Exploring a nanobody interface with a lipocalin-like protein

Our starting design is a 116-residue nanobody (VHH), modelled against the loops and a helical stretch of a lipocalin-like domain-containing protein from Bacteroidota. Every structure and binding effect here comes from computation, and none from measurement.

Target: MNIKTLLLIGLLVTAFACHTDDDMLSDLEGTYVGIFEREGITSQVELDFDNGTYIGESDTDRFPAICHGTYNIANNSLHFENLCYWTADFDWTLILYNNWTFTLEDNVLILTNSIGDTYTLTKQ

Starting design: QLQLVESGGGLVQAGGSMRLSCAASGSIAGYQVGWHRQAPGKQRELVAAIYLDMIDYDDSVKGRFTISRDNTKNTVYLQMNSLKVEDTAVYYCARKDPGYYSKYYWGQGTQVTVSS

Predicted starting complex, target first:
Amino acid sequence: MNIKTLLLIGLLVTAFACHTDDDMLSDLEGTYVGIFEREGITSQVELDFDNGTYIGESDTDRFPAICHGTYNIANNSLHFENLCYWTADFDWTLILYNNWTFTLEDNVLILTNSIGDTYTLTKQ
Amino acid sequence: QLQLVESGGGLVQAGGSMRLSCAASGSIAGYQVGWHRQAPGKQRELVAAIYLDMIDYDDSVKGRFTISRDNTKNTVYLQMNSLKVEDTAVYYCARKDPGYYSKYYWGQGTQVTVSS
Repeated sequence: MNIKTLLLIGLLVTAFACHTDDDMLSDLEGTYVGIFEREGITSQVELDFDNGTYIGESDTDRFPAICHGTYNIANNSLHFENLCYWTADFDWTLILYNNWTFTLEDNVLILTNSIGDTYTLTKQ
Repeated sequence: QLQLVESGGGLVQAGGSMRLSCAASGSIAGYQVGWHRQAPGKQRELVAAIYLDMIDYDDSVKGRFTISRDNTKNTVYLQMNSLKVEDTAVYYCARKDPGYYSKYYWGQGTQVTVSS
């Protein structure tokens, strides 16, 4: 086995050993466009992830409520903190906040919460 | 059907304290729950709300009232300190269920009367 083959095999092994929360966070970074859906009602969404912070907006005010905050990976899900100020005069379950299960395949990010809301977003 | 039962209201002197409880017949975990009040001749207004770790207070009660909950007992609390005469109202517990057209479940209310 030559030195180049050993380096390639070593890189592949380190890639498997380095498939961690940091790798998943890096894979998430970028600008995403798509839809939010609750009970068959949809809204168009843009969401940007950058180094542990997010910012986003929706075409329908507060459906969903995104604004900005921080994110990390916890227990095979994304955990969001929302750093904007919200009064309790609307449905707070619409806020991008707390734990969402996610998949990221072929530049498609799907977020799902415990009540069945979804974001379906394509990385730009 | 979810039922909410408030307790702990009554007569108290201004500057005093009172603790309200709201017992739910079902789960409150994962729901937005809160307290509203209605003074005579006024609209029902939000006092405090809690959803997971997020809390909001009306400006008129901020620093004096504290909302909390015990999810294992399906109970919501409102600790009211430094009470003022203008806090006199019927206090209602509410659970807001998610949906495009959100639904509120309301308790029957408990009277709080603050005397000078």

Numbering runs sequentially along each chain, with no antibody scheme, and residues are the binder's unless marked as the target's. Gln32 of CDR1 and Tyr51, Met54 and Asp56 of CDR2 gather around target Trp92. Leu52 rests on target Tyr97 and Asn98, while in CDR3, Lys96 hydrogen-bonds to the backbone of target Phe90. Each mutant is made from the working design, meaning the best so far, and compared with it.

1. Ala49 in CDR2 only grazes target Ala88 and Trp92. After Ala49→Phe, does predicted binding go down? Result: Yes, it goes down sharply, and we keep the starting design. The mutant has no reliable pose, so we can only infer that a phenyl ring is too large for the space beside target Trp92.

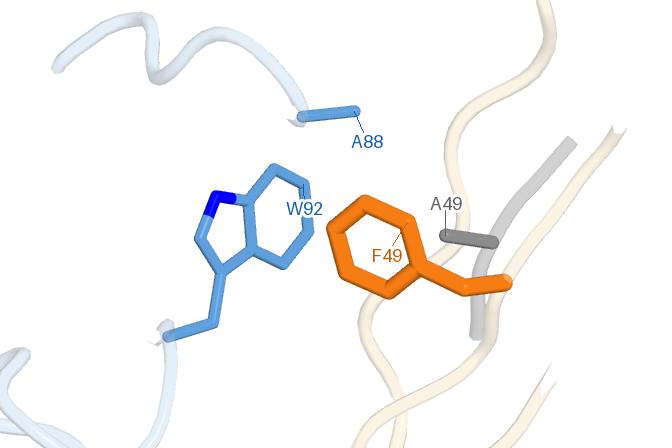
Ala49→Phe beside target Ala88 and Trp92, with the old side chain in gray, the new one in orange and target residues in blue. These views use one predicted model apiece and draw its polar contacts as dashes; the description keeps to bonds found in a majority of the models.

2. Tyr51 lies against target Trp92 and Thr93, Asp56 hydrogen-bonds to the backbone of target Ala88, and Gly99 skims target Arg38, Glu39 and Asp91. Would Tyr51→Trp + Asp56→Asn + Gly99→Lys be worth keeping? Result: No, predicted binding declines steeply. The binder cannot be placed with confidence, and we cannot tell which change is responsible.

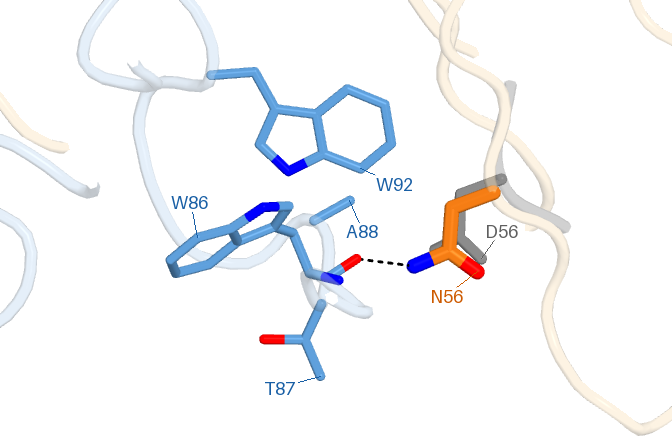
Asp56→Asn with target Trp86, Thr87, Ala88 and Trp92.

3. Asp53 in CDR2 makes only glancing contact with target Tyr97. Is it true that Asp53→Phe would leave modelled binding unaffected? Result: Yes, essentially, and the change is not adopted. Phe53 forms a backbone hydrogen bond to target Tyr97, Met54 reaches target Trp86, and Asp56 settles against target Ala88. Extra contacts, then, need not improve the prediction.

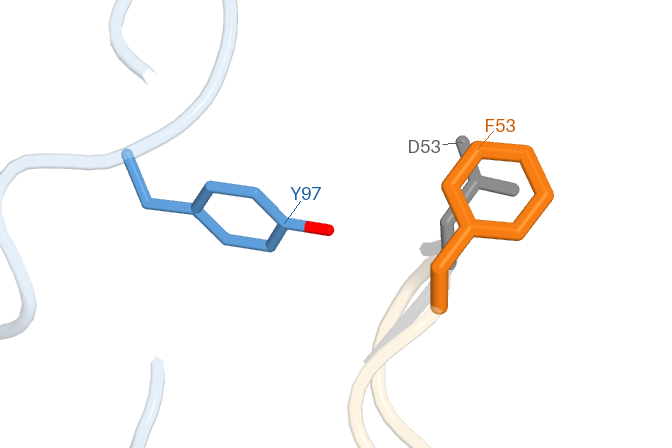
Asp53→Phe beside target Tyr97.

4. Gly30 in CDR1 has no lasting partner, while Asp56 meets target Trp92 and the backbone of target Ala88. Does Gly30→Asp + Asp56→Glu weaken the predicted interaction? Result: No, it is predicted to tighten greatly, and this becomes the working design. Asp30 hydrogen-bonds to target Ser114. Glu56 hydrogen-bonds to target Tyr85 and lies along target Thr87, Ala88 and Trp92. Ala49 now rests on target Trp92, and Gln32 and Lys96 gain bonds to the backbones of target Ala88 and Asp89, respectively. Glutamate's extra reach may seat the binder better, though either change could supply the gain.

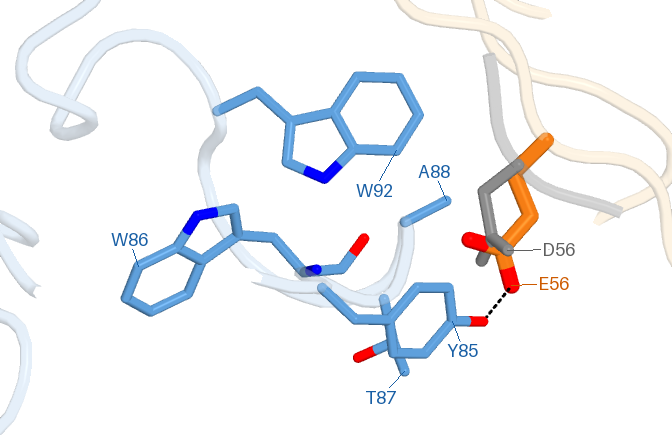
Asp56→Glu with target Tyr85, Thr87, Ala88 and Trp92.

5. The methyl group of Ala49 now sits by target Trp92. Hypothetically, would Ala49→Met make binding worse or better? Result: Worse, by prediction, so alanine stays. Met49 still touches target Trp92 and Gln32 gains a bond to the backbone of target Phe90, but Glu56 leaves target Thr87. As with phenylalanine, added bulk probably disturbs a close fit.

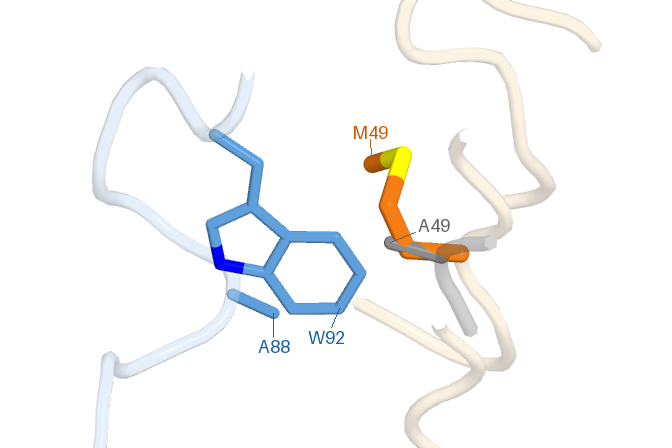
Ala49→Met beside target Ala88 and Trp92.

6. Glu56 bonds to target Tyr85 and contacts target Thr87, Ala88 and Trp92. A colleague expects Glu56→Thr to bind more poorly than the working design; would you agree? Result: The prediction sides with the colleague, by a wide margin, and glutamate stays. Thr56 retains only target Ala88 and Trp92, and the contacts that Gln32, Ala49 and Lys96 gained in mutant 4 disappear. This suggests that the long acidic side chain helps position its neighbours too.

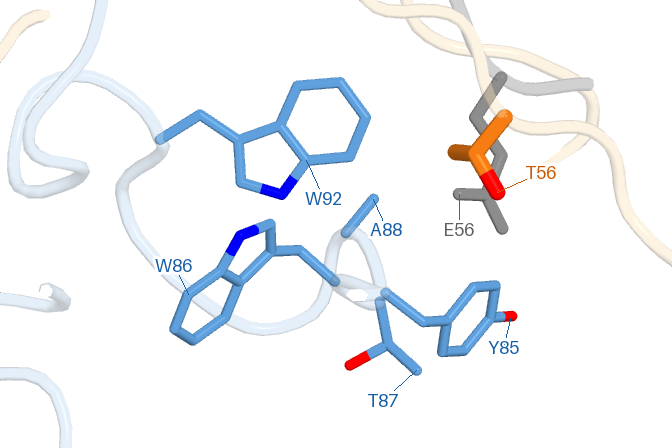
Glu56→Thr with target Tyr85, Thr87, Ala88 and Trp92.

7. Lys96 bonds to the backbones of target Asp89 and Phe90 and leans on target Asp91. After Lys96→Arg, does computed binding go down? Result: Yes, it goes down, so we keep lysine. Arg96 holds target Phe90 and Asp91 but loses the bond to target Asp89. Gln32 also loses its bond to target Ala88, and Glu56 shifts its packing from target Thr87 to target Tyr85. The charge is unchanged, so lysine's compact tip may simply fit this loop better than a broad guanidinium.

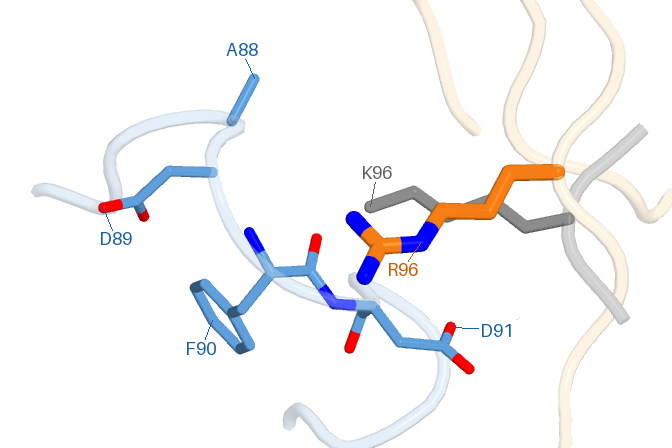
Lys96→Arg with target Ala88, Asp89, Phe90 and Asp91.

8. Tyr31 in CDR1 and Pro98 in CDR3 both rest on target Ile115, and Asp53 brushes target Tyr97. Would Tyr31→Gln + Asp53→Val + Pro98→His be worth adopting? Result: No, predicted binding declines. Gln31 has no stable contact, and Val53 remains marginal. His98 keeps target Ile115, adding target Thr93 and a backbone bond to target Arg38. Losing the aromatic ring against isoleucine may outweigh those gains, but the changes are not separated here.

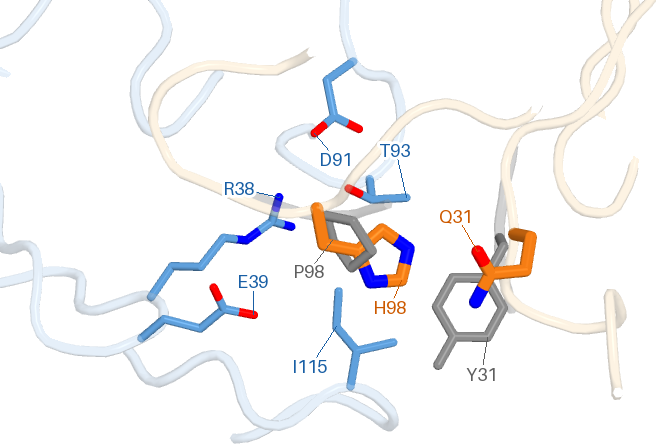
Pro98→His and Tyr31→Gln with target Arg38, Thr93 and Ile115.

9. Ala29 in CDR1 has no regular partner, Leu52 covers target Tyr97 and Asn98, and Asp53 grazes target Tyr97. Is it true that Ala29→Ser + Leu52→Tyr + Asp53→Gly would leave binding unaffected? Result: No, binding is predicted to rise, and all three changes enter the working design. Ser29 stays out of contact, Tyr52 keeps leucine's partners, and Gly53 makes a backbone bond to target Tyr97. Such a bond brought no benefit with Phe53, so tyrosine's broader face or glycine's flexibility may matter more, although neither is tested alone.

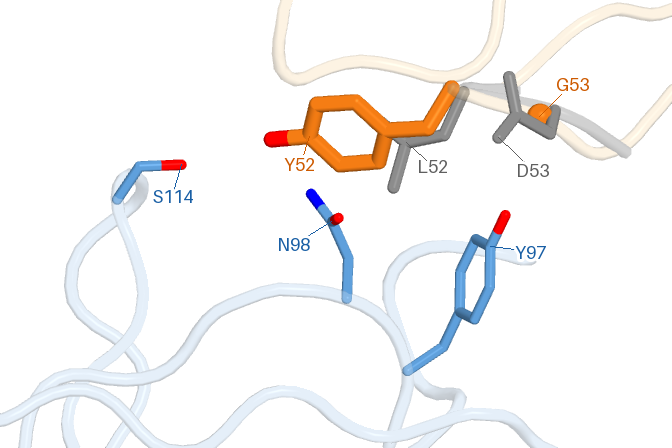
Leu52→Tyr and Asp53→Gly with target Tyr97, Asn98 and Ser114.

10. Asp30 bonds to target Ser114, Gln32 bonds to the backbones of target Ala88 and Trp92, and Ile50 in CDR2 just reaches target Trp92. Is our colleague justified in expecting poorer binding from Asp30→His + Gln32→Trp + Ile50→Tyr? Result: Yes, predicted binding is far poorer, and the mutant is dropped. No trustworthy pose emerges. Three bulky rings plausibly crowd the interface while removing hydrogen bonds.

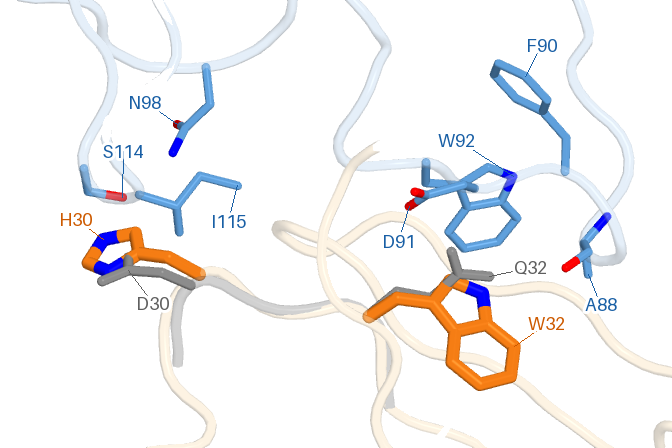
Gln32→Trp and Asp30→His, laid onto the earlier design's pose, with target Ala88, Trp92 and Ser114.

11. Tyr31 touches target Ile115, Ala49 touches target Trp92, and Pro98 lies on target Thr93 and Ile115, with a backbone bond to target Arg38. Does Tyr31→Ile + Ala49→Leu + Pro98→Leu weaken the interaction? Result: Yes, the modelled interaction weakens greatly, and the working design stands. The mutant's placement is too uncertain to read contacts from. Crowding at position 49 would match the earlier mutants, though the other changes may contribute.

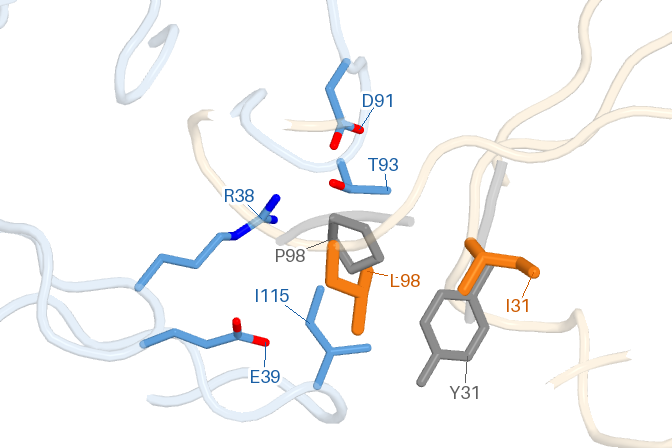
Pro98→Leu and Tyr31→Ile with target Arg38, Thr93 and Ile115.

12. Tyr52 lies across target Tyr97 and Asn98. Would Tyr52→Glu make this a worse binder or a better one? Result: Much worse, as computed, so tyrosine stays. Glu52 still touches target Tyr97 and even hydrogen-bonds to target Asn98, but Tyr31 loses target Ile115. A carboxylate is costly to strip of water and probably substitutes poorly for a ring on this aromatic patch.

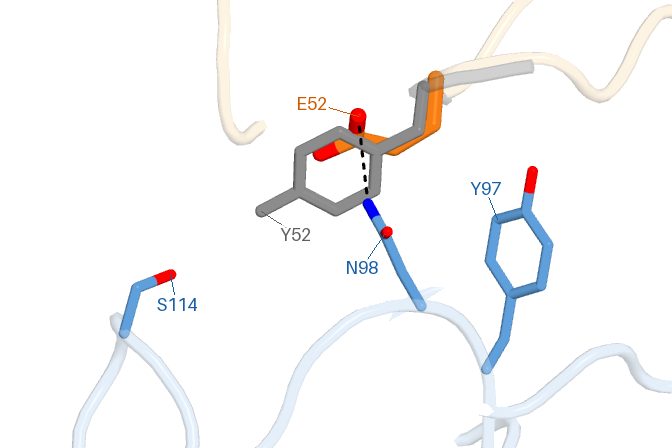
Tyr52→Glu with target Tyr97, Asn98 and Ser114.

13. Take Tyr31, on target Ile115, together with Tyr52, on target Tyr97 and Asn98. After Tyr31→Gln + Tyr52→Trp, does predicted binding go down? Result: Yes, it falls a long way, and both tyrosines stay. No convincing bound arrangement is found. Glutamine may again forfeit the contact with target Ile115, and tryptophan may be oversized, but we cannot divide the blame.

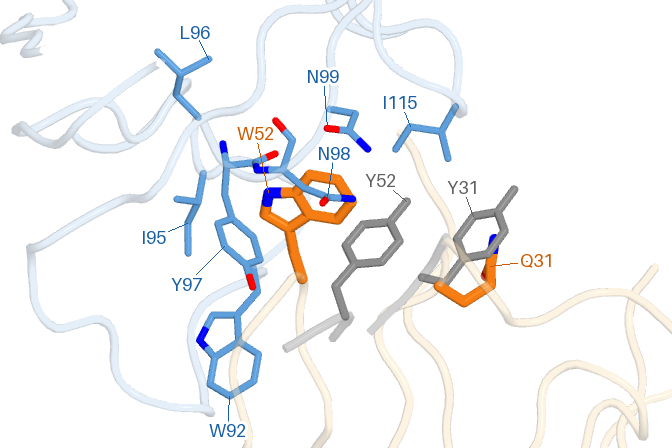
Tyr52→Trp and Tyr31→Gln, laid onto the earlier design's pose, with target Tyr97, Asn98 and Ile115.

14. Ile50 skims target Trp92, and Tyr100 in CDR3 rests on target Ile41. If Ile50→Leu + Tyr100→Phe were adopted, would it be worth keeping? Result: No, predicted binding declines heavily. Both new residues keep the old partners, while Lys96 loses its bond to the backbone of target Asp89. These contacts do little to explain so large a loss from such conservative changes.

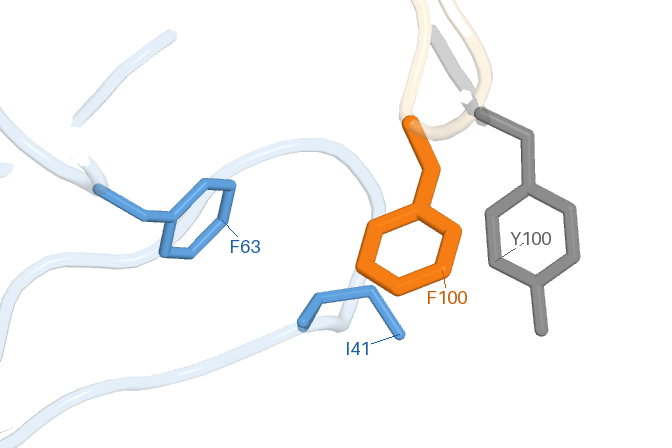
Tyr100→Phe with target Ile41 and Phe63.

15. Gln32 bonds to the backbones of target Ala88 and Trp92, Tyr52 covers target Tyr97 and Asn98, and Tyr100 meets target Ile41. Is it true that Gln32→Trp + Tyr52→Leu + Tyr100→Ala would leave binding unaffected? Result: No, binding is expected to drop severely, and none of the changes is kept. As with the other Trp32 mutant, the pose is unresolved. That hints at a need for glutamine there, though two aromatic rings are also removed.

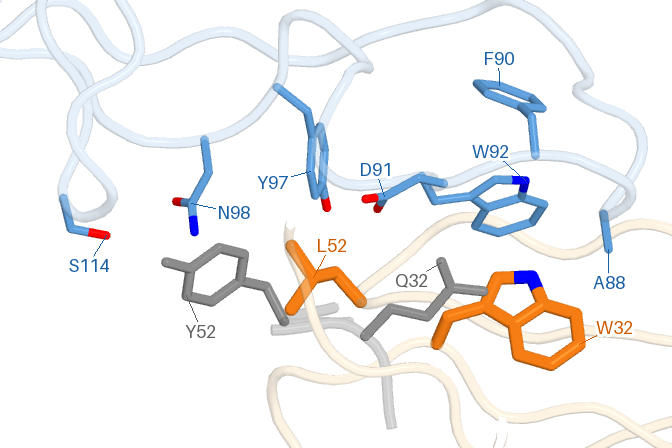
Gln32→Trp and Tyr52→Leu with target Ala88, Trp92, Tyr97 and Asn98.

16. Tyr104 in CDR3 makes no persistent contact with the target. Our colleague thinks Tyr104→Asn would bind more poorly than the working design; what is your opinion? Result: It is predicted to bind more strongly, and the change is carried forward. Asn104 has no stable target contact either, but Tyr52 gains a hydrogen bond to target Ser114 and Tyr100 reaches target Thr60. The effect is presumably indirect, perhaps through the shape of CDR3.

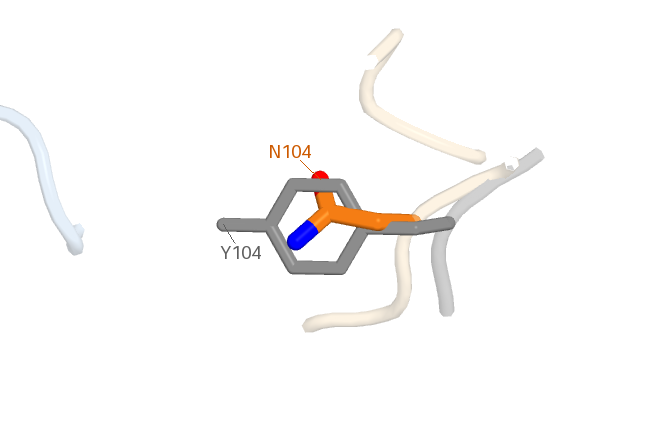
Tyr104→Asn, with no target residue near enough to be drawn.

The best design overall is mutant 16, predicted to bind far better than the start and with a confidently modelled interface. It carries Ala29→Ser + Gly30→Asp + Leu52→Tyr + Asp53→Gly + Asp56→Glu + Tyr104→Asn.

Final design: QLQLVESGGGLVQAGGSMRLSCAASGSISDYQVGWHRQAPGKQRELVAAIYYGMIEYDDSVKGRFTISRDNTKNTVYLQMNSLKVEDTAVYYCARKDPGYYSKNYWGQGTQVTVSS

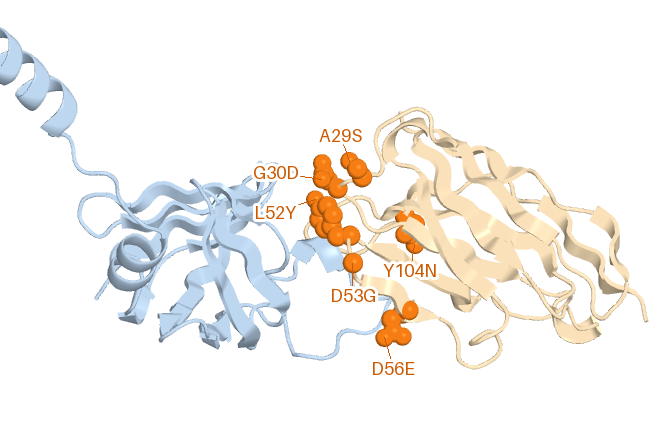
The final complex, with the target in pale blue, the binder in pale orange and the side chains that differ from the start as orange spheres.

So what does this target want from a binder? The predictions favor a close fit around target Trp92, built from Gln32, Tyr51, Met54, a small alanine at 49 and a long acidic glutamate at 56. The bond from Glu56 to target Tyr85 is absent from the final model, so it may not be what makes glutamate useful. The target backbone from Ala88 to Trp92 is best served by the slender hydrogen-bond donors Gln32 and Lys96.

Around that core, the predictions favor Tyr52 and Gly53 against target Tyr97, Asp30 beside target Ser114, Tyr31 and Pro98 on target Ile115, and Tyr100 on target Ile41, Thr60 and Phe63, though most of these preferences rest on combined changes. Away from the contact surface, they prefer asparagine to tyrosine at 104. They argue against bulk at 49, glutamate at 52, threonine at 56, arginine at 96 and, less certainly, tryptophan at 32 or losing the ring at 31.